Designing a minibinder for a helix-turn-helix protein from Acidaminococcaceae

Target sequence: MDILEKECRRIGLNIMFRRKELQMTQETLASLSGVSRSRISDIERGREVFKISSLMLIAEALQIDYRELLK

Starting minibinder: EEEEDGGTEEERQRRVRAAGLEAADILQPFFSAAQAGNIPSRREIRRVLRRIRRAFRRNGVSRRRLRETGMDDESLSKDVADRLREIRRRRNQ

Computed backbone of the complex, before any changes:
């Protein structure tokens, strides 16, 4: 498994757990971020490389600096 | 672990955030192995959930807060099972 795939999976899990911390559904996150629910689901599962713009929109909706999602 | 959380709401939120980051670190290699074909047994699933539960306790997150955030054993077990089913589905293609 390549490094990019591992990093996307890690970031996706960080997104999922931050969303849970806020008691937010994937649909609510999609609504607040403007990123489709299906793409939110794919990102959380680490299924695709996502644009930095998508990550920044998601971080804003999650009320956190996007760099916290990279940890 | 007791139901009541100590400290300020900000401190409690920081503990949940730290717990989530640790849980993600535990789950990332678990799912990576499954994607590579090492499908976990029910025993291995229980073991990874126990590791996460211990991490939540180390971070001082109450059982009440875990339920509120969907990080309790039942919720995480469902999330893990759902993701493993998707991984298996994709591998069968």
């Amino acid at each position: 498994m390549d490094i990019l795939e591992k990093e996307c999976r890690r970031i996706g899990l960080n997104i999922m757990f931050r969303r849970k911390e806020l008691q937010m559904t994937q649909e609510t996150l999609a609504s607040l971020s403007g990123v489709s629910r299906s793409r939110i689901s794919d990102i959380e599962r680490g299924r695709e490389v996502f644009k930095i713009s998508s990550l920044m929109l998601i971080a804003e909706a999650l009320q956190i600096d996007y760099r916290e999602l990279l940890k | 672990e007791e139901e009541e959380d100590g400290g300020t709401e900000e401190e409690r939120q920081r503990r949940v955030r730290a717990a989530g980051l640790e849980a993600a670190d535990i789950l990332q290699p678990f799912f990576s192995a499954a994607q590579a074909g090492n499908i976990p047994s029910r025993r291995e699933i229980r073991r990874v959930l126990r590791r996460i539960r211990r991490a939540f306790r180390r971070n001082g997150v109450s059982r009440r807060r875990l339920r509120e955030t969907g990080m309790d054993d039942e919720s995480l077990s469902k999330d893990v099972a759902d993701r493993l089913r998707e991984i298996r589905r994709r591998r069968n293609q």

All structures and binding effects described here come from computation, and none has been tested by experiment.

Variant 1. The binder receives E68G in helix 3 and E86K in helix 4. Its E68 only grazes target Q23, while E86 lies against target R45 and forms a salt bridge with R47. The pair is predicted to impair binding severely, and the model can no longer place the binder reliably. A lysine facing two arginines probably turns attraction into repulsion, though the glycine may also loosen helix 3.

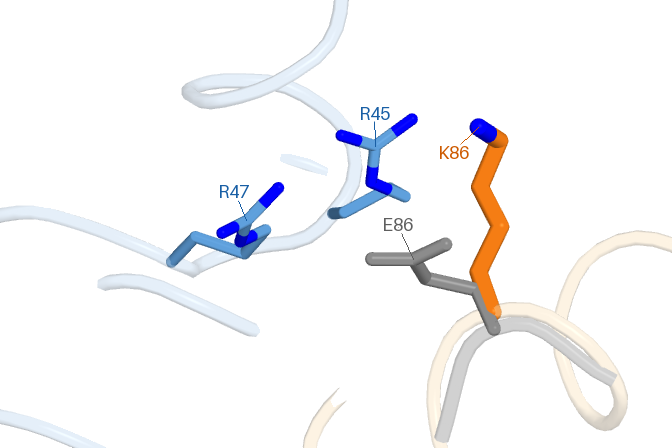
Binder E86K overlaid on the earlier pose near target R45 and R47, with the old side chain gray, the new one orange and target residues blue. Throughout, dashed lines are the polar contacts of just the one model drawn; the text counts only contacts that most of the models share.

Variant 2. L21E and Q28A both alter helix 1 of the starting binder, where L21 touches target N14 and Q28 lies along target K6, R9 and R10. Computed binding goes down sharply, with no dependable docked structure. Alanine is probably too short to cover those three long side chains, and glutamate puts a charge where leucine offered a nonpolar surface. Either could account for the loss.

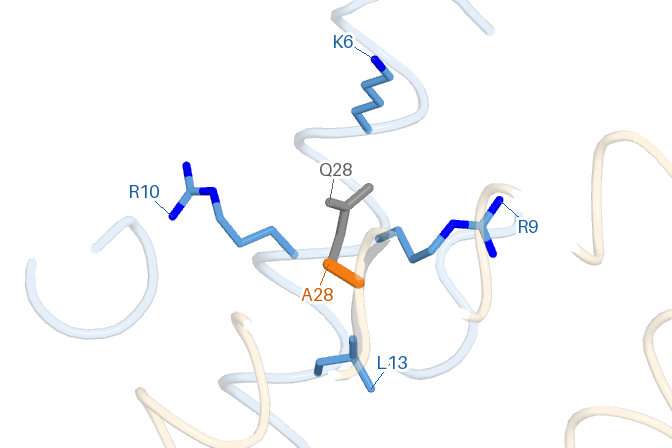
Binder Q28A overlaid on the earlier pose, beside target K6, R9, R10 and L13.

Variant 3. L27V and Q35Y fall in the same helix. Binder L27 sits against target L13 and F17, whereas Q35 makes only glancing contact with target E5 and R9. The calculation strongly disfavors the variant and leaves its binding mode unresolved. Valine is shorter than leucine and less suited to a helix, so it may cover the hydrophobic patch poorly. The bulky tyrosine could also be responsible.

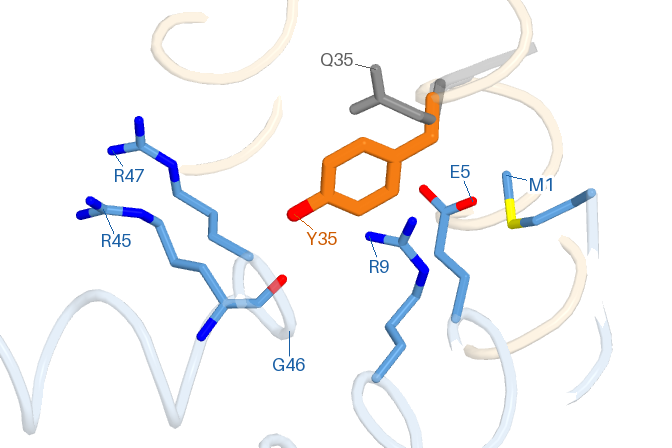
Binder Q35Y overlaid on the earlier pose, with target M1, E5, R9 and R47 among the residues drawn.

Variant 4. F31Y adds a hydroxyl to a binder ring that rests on target L13. R83K replaces a helix 4 arginine that leans on target R45 and hydrogen-bonds to the backbone of target E44. Together they are expected to hurt greatly, and no trustworthy complex emerges. Lysine keeps the charge but lacks arginine's reach and its flat, hydrogen-bonding end, while the tyrosine hydroxyl may be costly to bury.

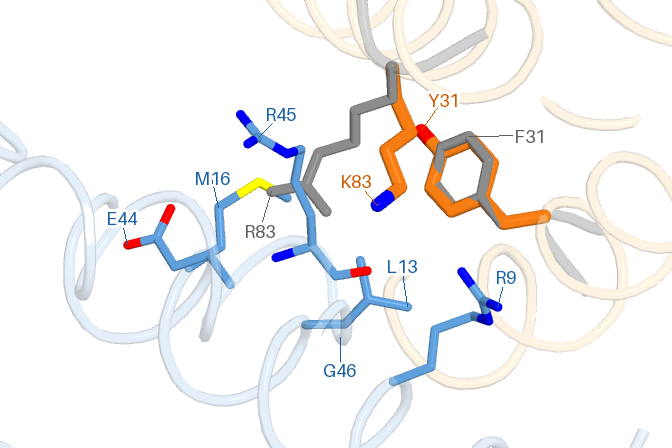
Binder R83K and F31Y overlaid on the earlier pose, near target R9, L13, E44 and R45.

Variant 5. The edits are S32E in helix 1 and L76Q in helix 4. Binder S32 hydrogen-bonds to target R9, and L76 contacts target F17. This is a poorer predicted binder, and its placement is uncertain. Glutamate could in principle pair with R9, so the polar glutamine beside the F17 ring is a plausible cause, but the two effects cannot be separated.

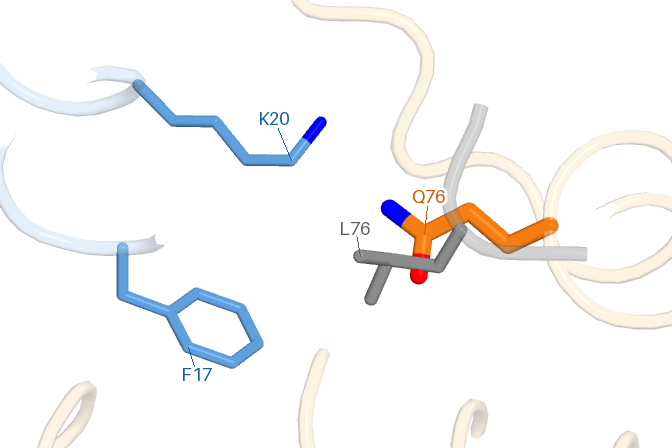
Binder L76Q overlaid on the earlier pose, next to target F17 and K20.

Variant 6. Q13Y and A23L enlarge two side chains in helix 1. Binder Q13 hardly reaches target E21, and A23 sits directly against target F17. Computed binding falls steeply, without a credible docking arrangement. If alanine already fills the space beside F17, leucine would push the helix away, although an effect of the tyrosine cannot be excluded.

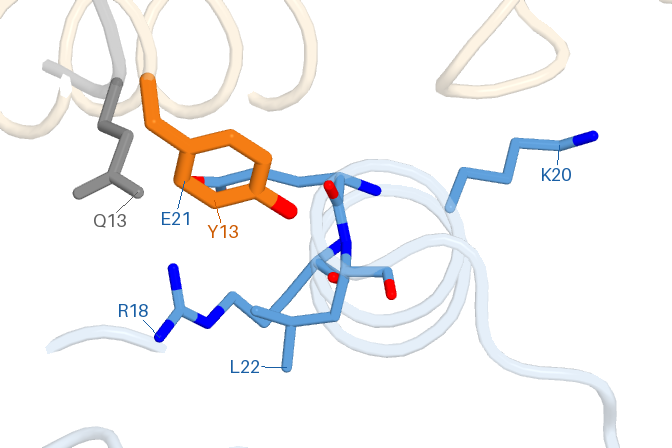
Binder Q13Y overlaid on the earlier pose, near target R18, K20, E21 and L22.

Variant 7. G20S and Q28M again change helix 1. Binder G20 has only marginal contact with target F17, and Q28 runs along target K6, R9 and R10. The pair is predicted to improve binding, and both edits carry forward in the best design so far. S20 now meets F17, while M28 keeps the three earlier partners and adds target L13. Binder D25 also gains a salt bridge with target R10. Serine probably fills a small gap, and methionine appears to link the hydrocarbon stems of the basic residues to the hydrophobic patch. How the gain divides between the edits is unknown.

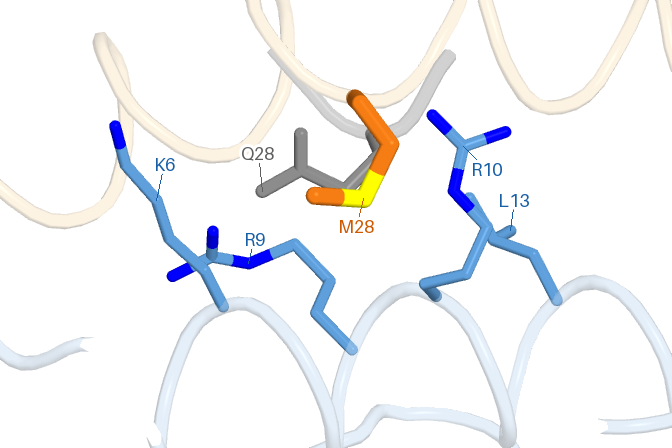
Binder Q28M with target K6, R9, R10 and L13.

Variant 8. S20V alone replaces the binder serine that touches target F17. It is expected to hurt badly, and the model finds no convincing fit. A nonpolar residue might seem a natural partner for phenylalanine, but valine branches right next to the backbone and has no hydroxyl. The likely reading is that this position needs a small side chain.

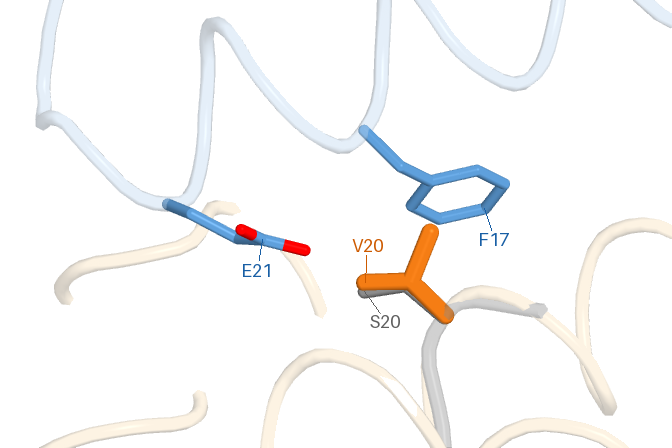
Binder S20V overlaid on the earlier pose, beside target F17 and E21.

Variant 9. L27N and L76M exchange two binder leucines. L27 covers target L13 and F17, and L76 approaches F17 from helix 4. The result is a much poorer predicted binder whose position on the target is unclear. Methionine is a fairly mild substitution, so suspicion falls mainly on asparagine, which brings a short polar amide to a hydrophobic surface.

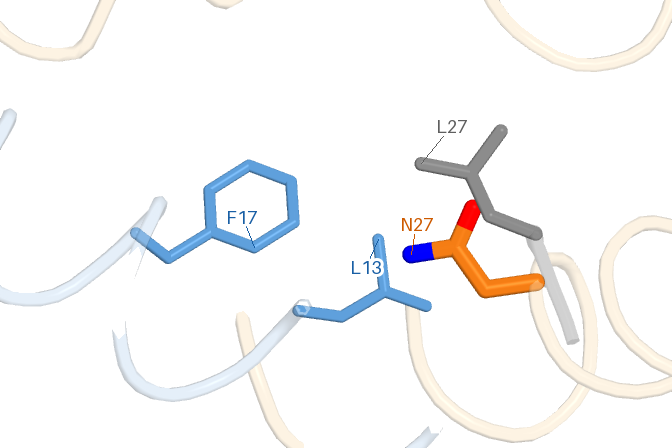
Binder L27N overlaid on the earlier pose, facing target L13 and F17.

Variant 10. E68H and T69I change neighbors in helix 3. Binder E68 brushes target Q23, and T69 lies against target K20 and E21. The calculation favors the variant, which becomes the best design so far with both edits retained. H68 still only brushes Q23, while I69 now rests against Q23 in place of K20 and E21. Elsewhere, binder R17 gains contact with target E21, and binder R83 with target L13. These distant changes suggest that the binder settles a little differently, but neither edit can be credited individually.

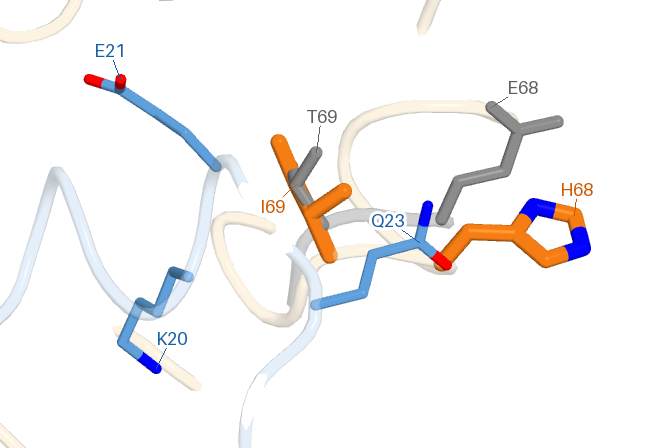
Binder T69I and E68H with target K20, E21 and Q23.

Variant 11. A23L is combined with R90H in helix 4. Binder A23 contacts target F17, and R90 now lies near target R9, a residue of like charge. The edits are predicted to impair binding heavily, leaving no reliable model of the complex. Histidine should, if anything, ease the repulsion. Since A23L also appears in variant 6, crowding at F17 is the simplest shared explanation, though it remains an inference.

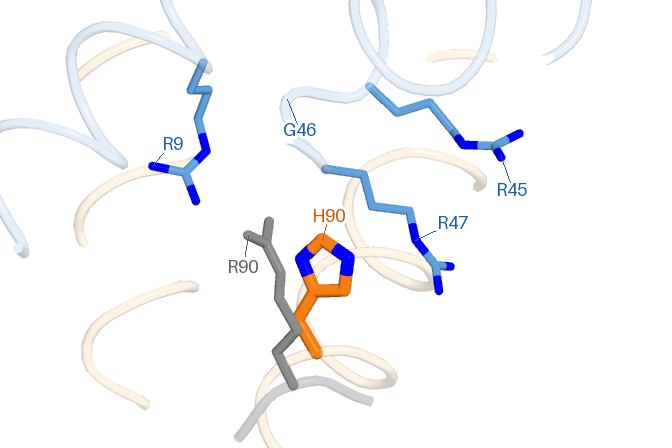
Binder R90H overlaid on the earlier pose, near target R9, R45, G46 and R47.

Variant 12. The single edit R83L replaces the binder arginine that touches target L13 and R45 and hydrogen-bonds to the E44 backbone. Computed binding drops a long way, and the docking becomes doubtful. Leucine might suit L13, but it is shorter and cannot supply that hydrogen bond. Taken with the lysine of variant 4, this suggests that arginine's length and bonding geometry matter more than charge or hydrophobicity alone.

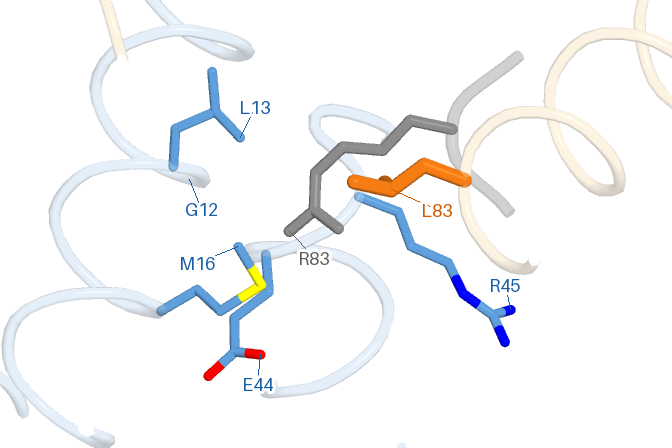
Binder R83L with target G12, L13, M16, E44 and R45.

Variant 13. V16E, also made alone, changes a helix 1 valine of the binder that leans on target E21. The edit is strongly disfavored by the calculation, which cannot settle on a bound arrangement. The new carboxylate would sit next to that of E21, so repulsion probably replaces a useful neutral contact.

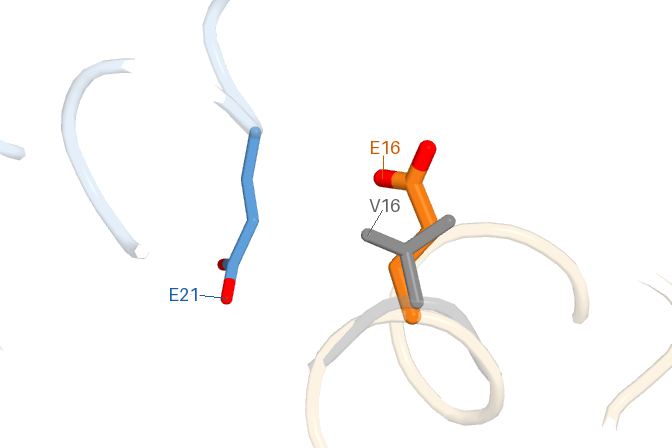
Binder V16E overlaid on the earlier pose, beside target E21.

Variant 14. The binder takes A23Y and I69N. Its A23 lies against target F17, and its I69 against target Q23. The combination is expected to hurt considerably, and the predicted complex is unreliable. Tyrosine is larger still than the leucine tried at position 23, which fits the idea of limited room. Asparagine also gives up isoleucine's nonpolar surface, so both edits may contribute.

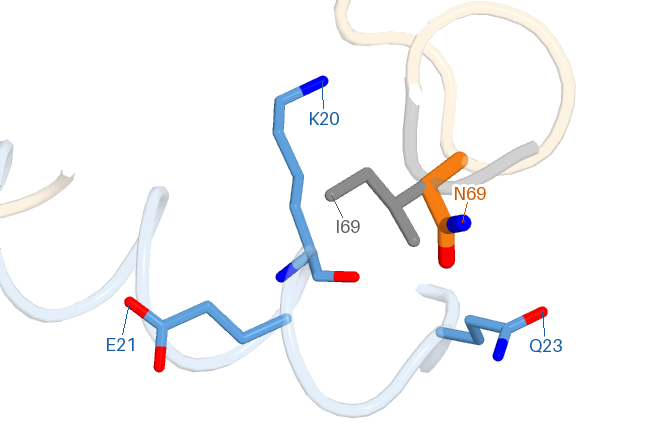
Binder I69N overlaid on the earlier pose, near target K20, E21 and Q23.

Variant 15. M28D and L76R introduce two charges. Binder M28 spans target K6, R9, R10 and L13, while L76 by now only skims target F17. This is a far poorer predicted binder, with no well-defined placement. Aspartate complements the basic residues in charge, but like the alanine of variant 2 it is probably too short to cover them. Arginine at position 76 may also be repelled by nearby target K20.

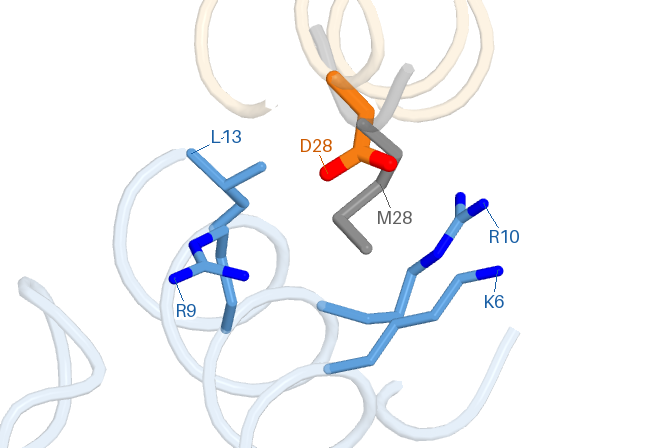
Binder M28D overlaid on the earlier pose, beside target K6, R9, R10 and L13.

Variant 16. S20Q and Q35E alter two polar residues in helix 1. In the best design so far, binder S20 touches target F17 and hydrogen-bonds to E21, and Q35 hydrogen-bonds to target E5 and R9. Computed binding goes down markedly, and the model loses confidence in the complex. Glutamine may overfill position 20, as valine seems to. Glutamate at 35 could still pair with R9, but would probably repel E5.

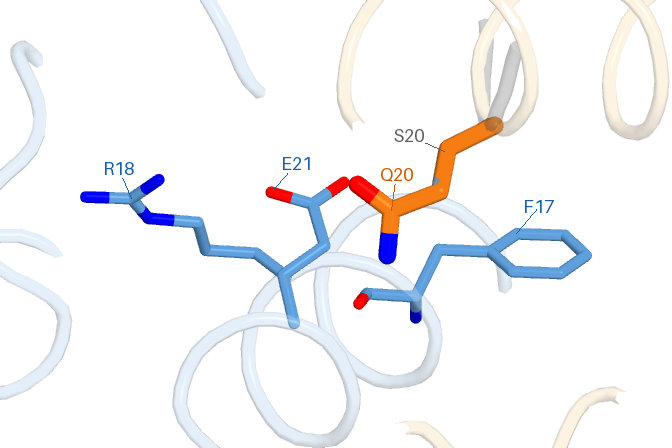
Binder S20Q overlaid on the earlier pose, near target F17, R18 and E21.

Variant 17. H68A and I69A trim the two binder residues beside target Q23, which H68 touches lightly and I69 more fully. The pair is predicted to impair binding greatly, and no clear docked structure remains. Alanine suits a helix well, so lost contact surface is a likelier cause than lost helicity, particularly at position 69.

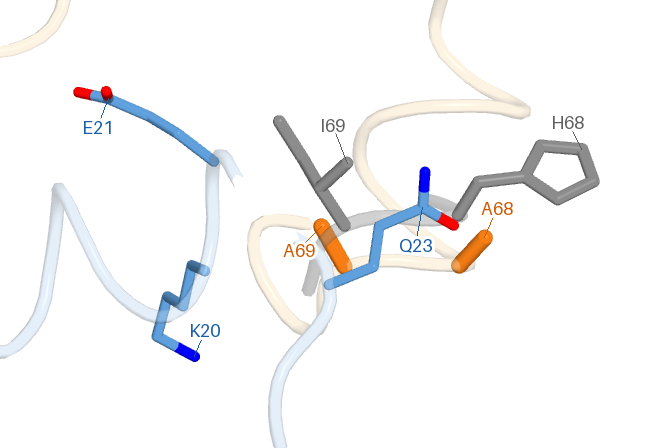
Binder I69A and H68A overlaid on the earlier pose, near target K20, E21 and Q23.

Variant 18. E86D shortens by one carbon the binder glutamate that lies against target R47 and forms a salt bridge with it. The edit is expected to help, and it is kept. D86 still touches R47, but its salt bridge moves to target R45. Binder D82 also comes against R45 and forms a second salt bridge. The shorter acid apparently lets both aspartates engage R45, outweighing a new like-charge approach to it by binder R85.

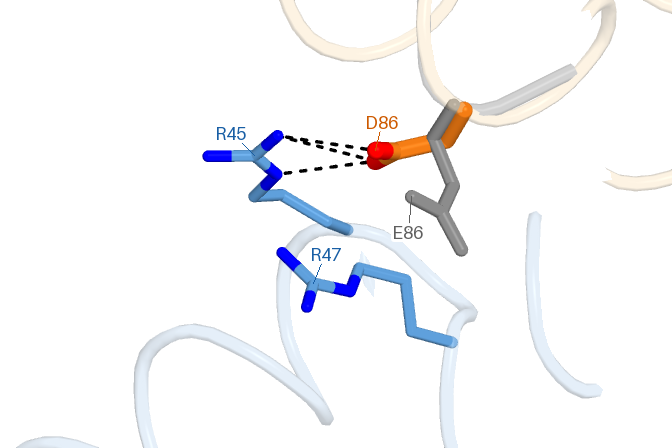
Binder E86D with target R45 and R47.

Variant 18 is the best design overall, carrying G20S, Q28M, E68H, T69I and E86D. It is a far better predicted binder than the starting design, and its interface is modeled with confidence.

Final minibinder: EEEEDGGTEEERQRRVRAASLEAADILMPFFSAAQAGNIPSRREIRRVLRRIRRAFRRNGVSRRRLRHIGMDDESLSKDVADRLRDIRRRRNQ

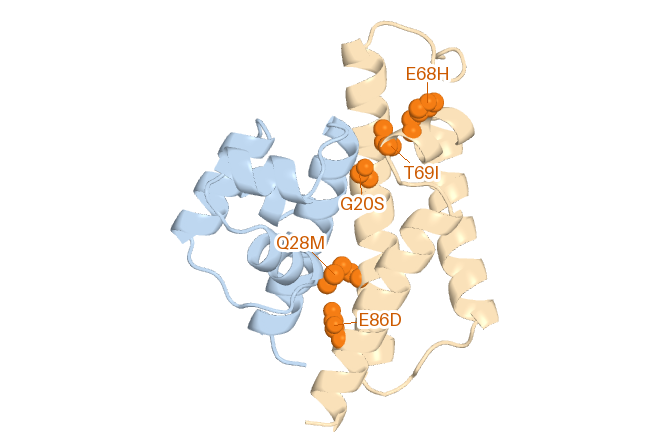
The whole final complex, with the target pale blue, the binder pale orange and the side chains that differ from the start as orange spheres.

The predictions favor close nonpolar coverage of target L13 and F17, provided by binder A23, A24, L27, M28, F31 and M71. Small side chains suit the positions tight against F17, with serine at 20 and alanine at 23. Position 28 appears to need a long, uncharged side chain that can lie across target K6, R9 and R10 and reach L13. At the edge, the preferred design has isoleucine at 69 against target Q23 and neutral valine at 16 against target E21.

Around this core, the predictions favor well-placed polar partners. Binder R83 reaches the backbone of target E44, and the backbone of binder G70 bonds to target K20. Acids meet the target's basic residues: binder D25 with R10, D79 with K20, and D82 and D86 with R45.

The clearest predicted penalties, each from a single edit, are valine at binder position 20, leucine at 83 and glutamate at 16. Paired edits also argue, less directly, against bulk at 23, short side chains at 27, 28 or 69, replacing the leucine at 76, and a positive charge at 86.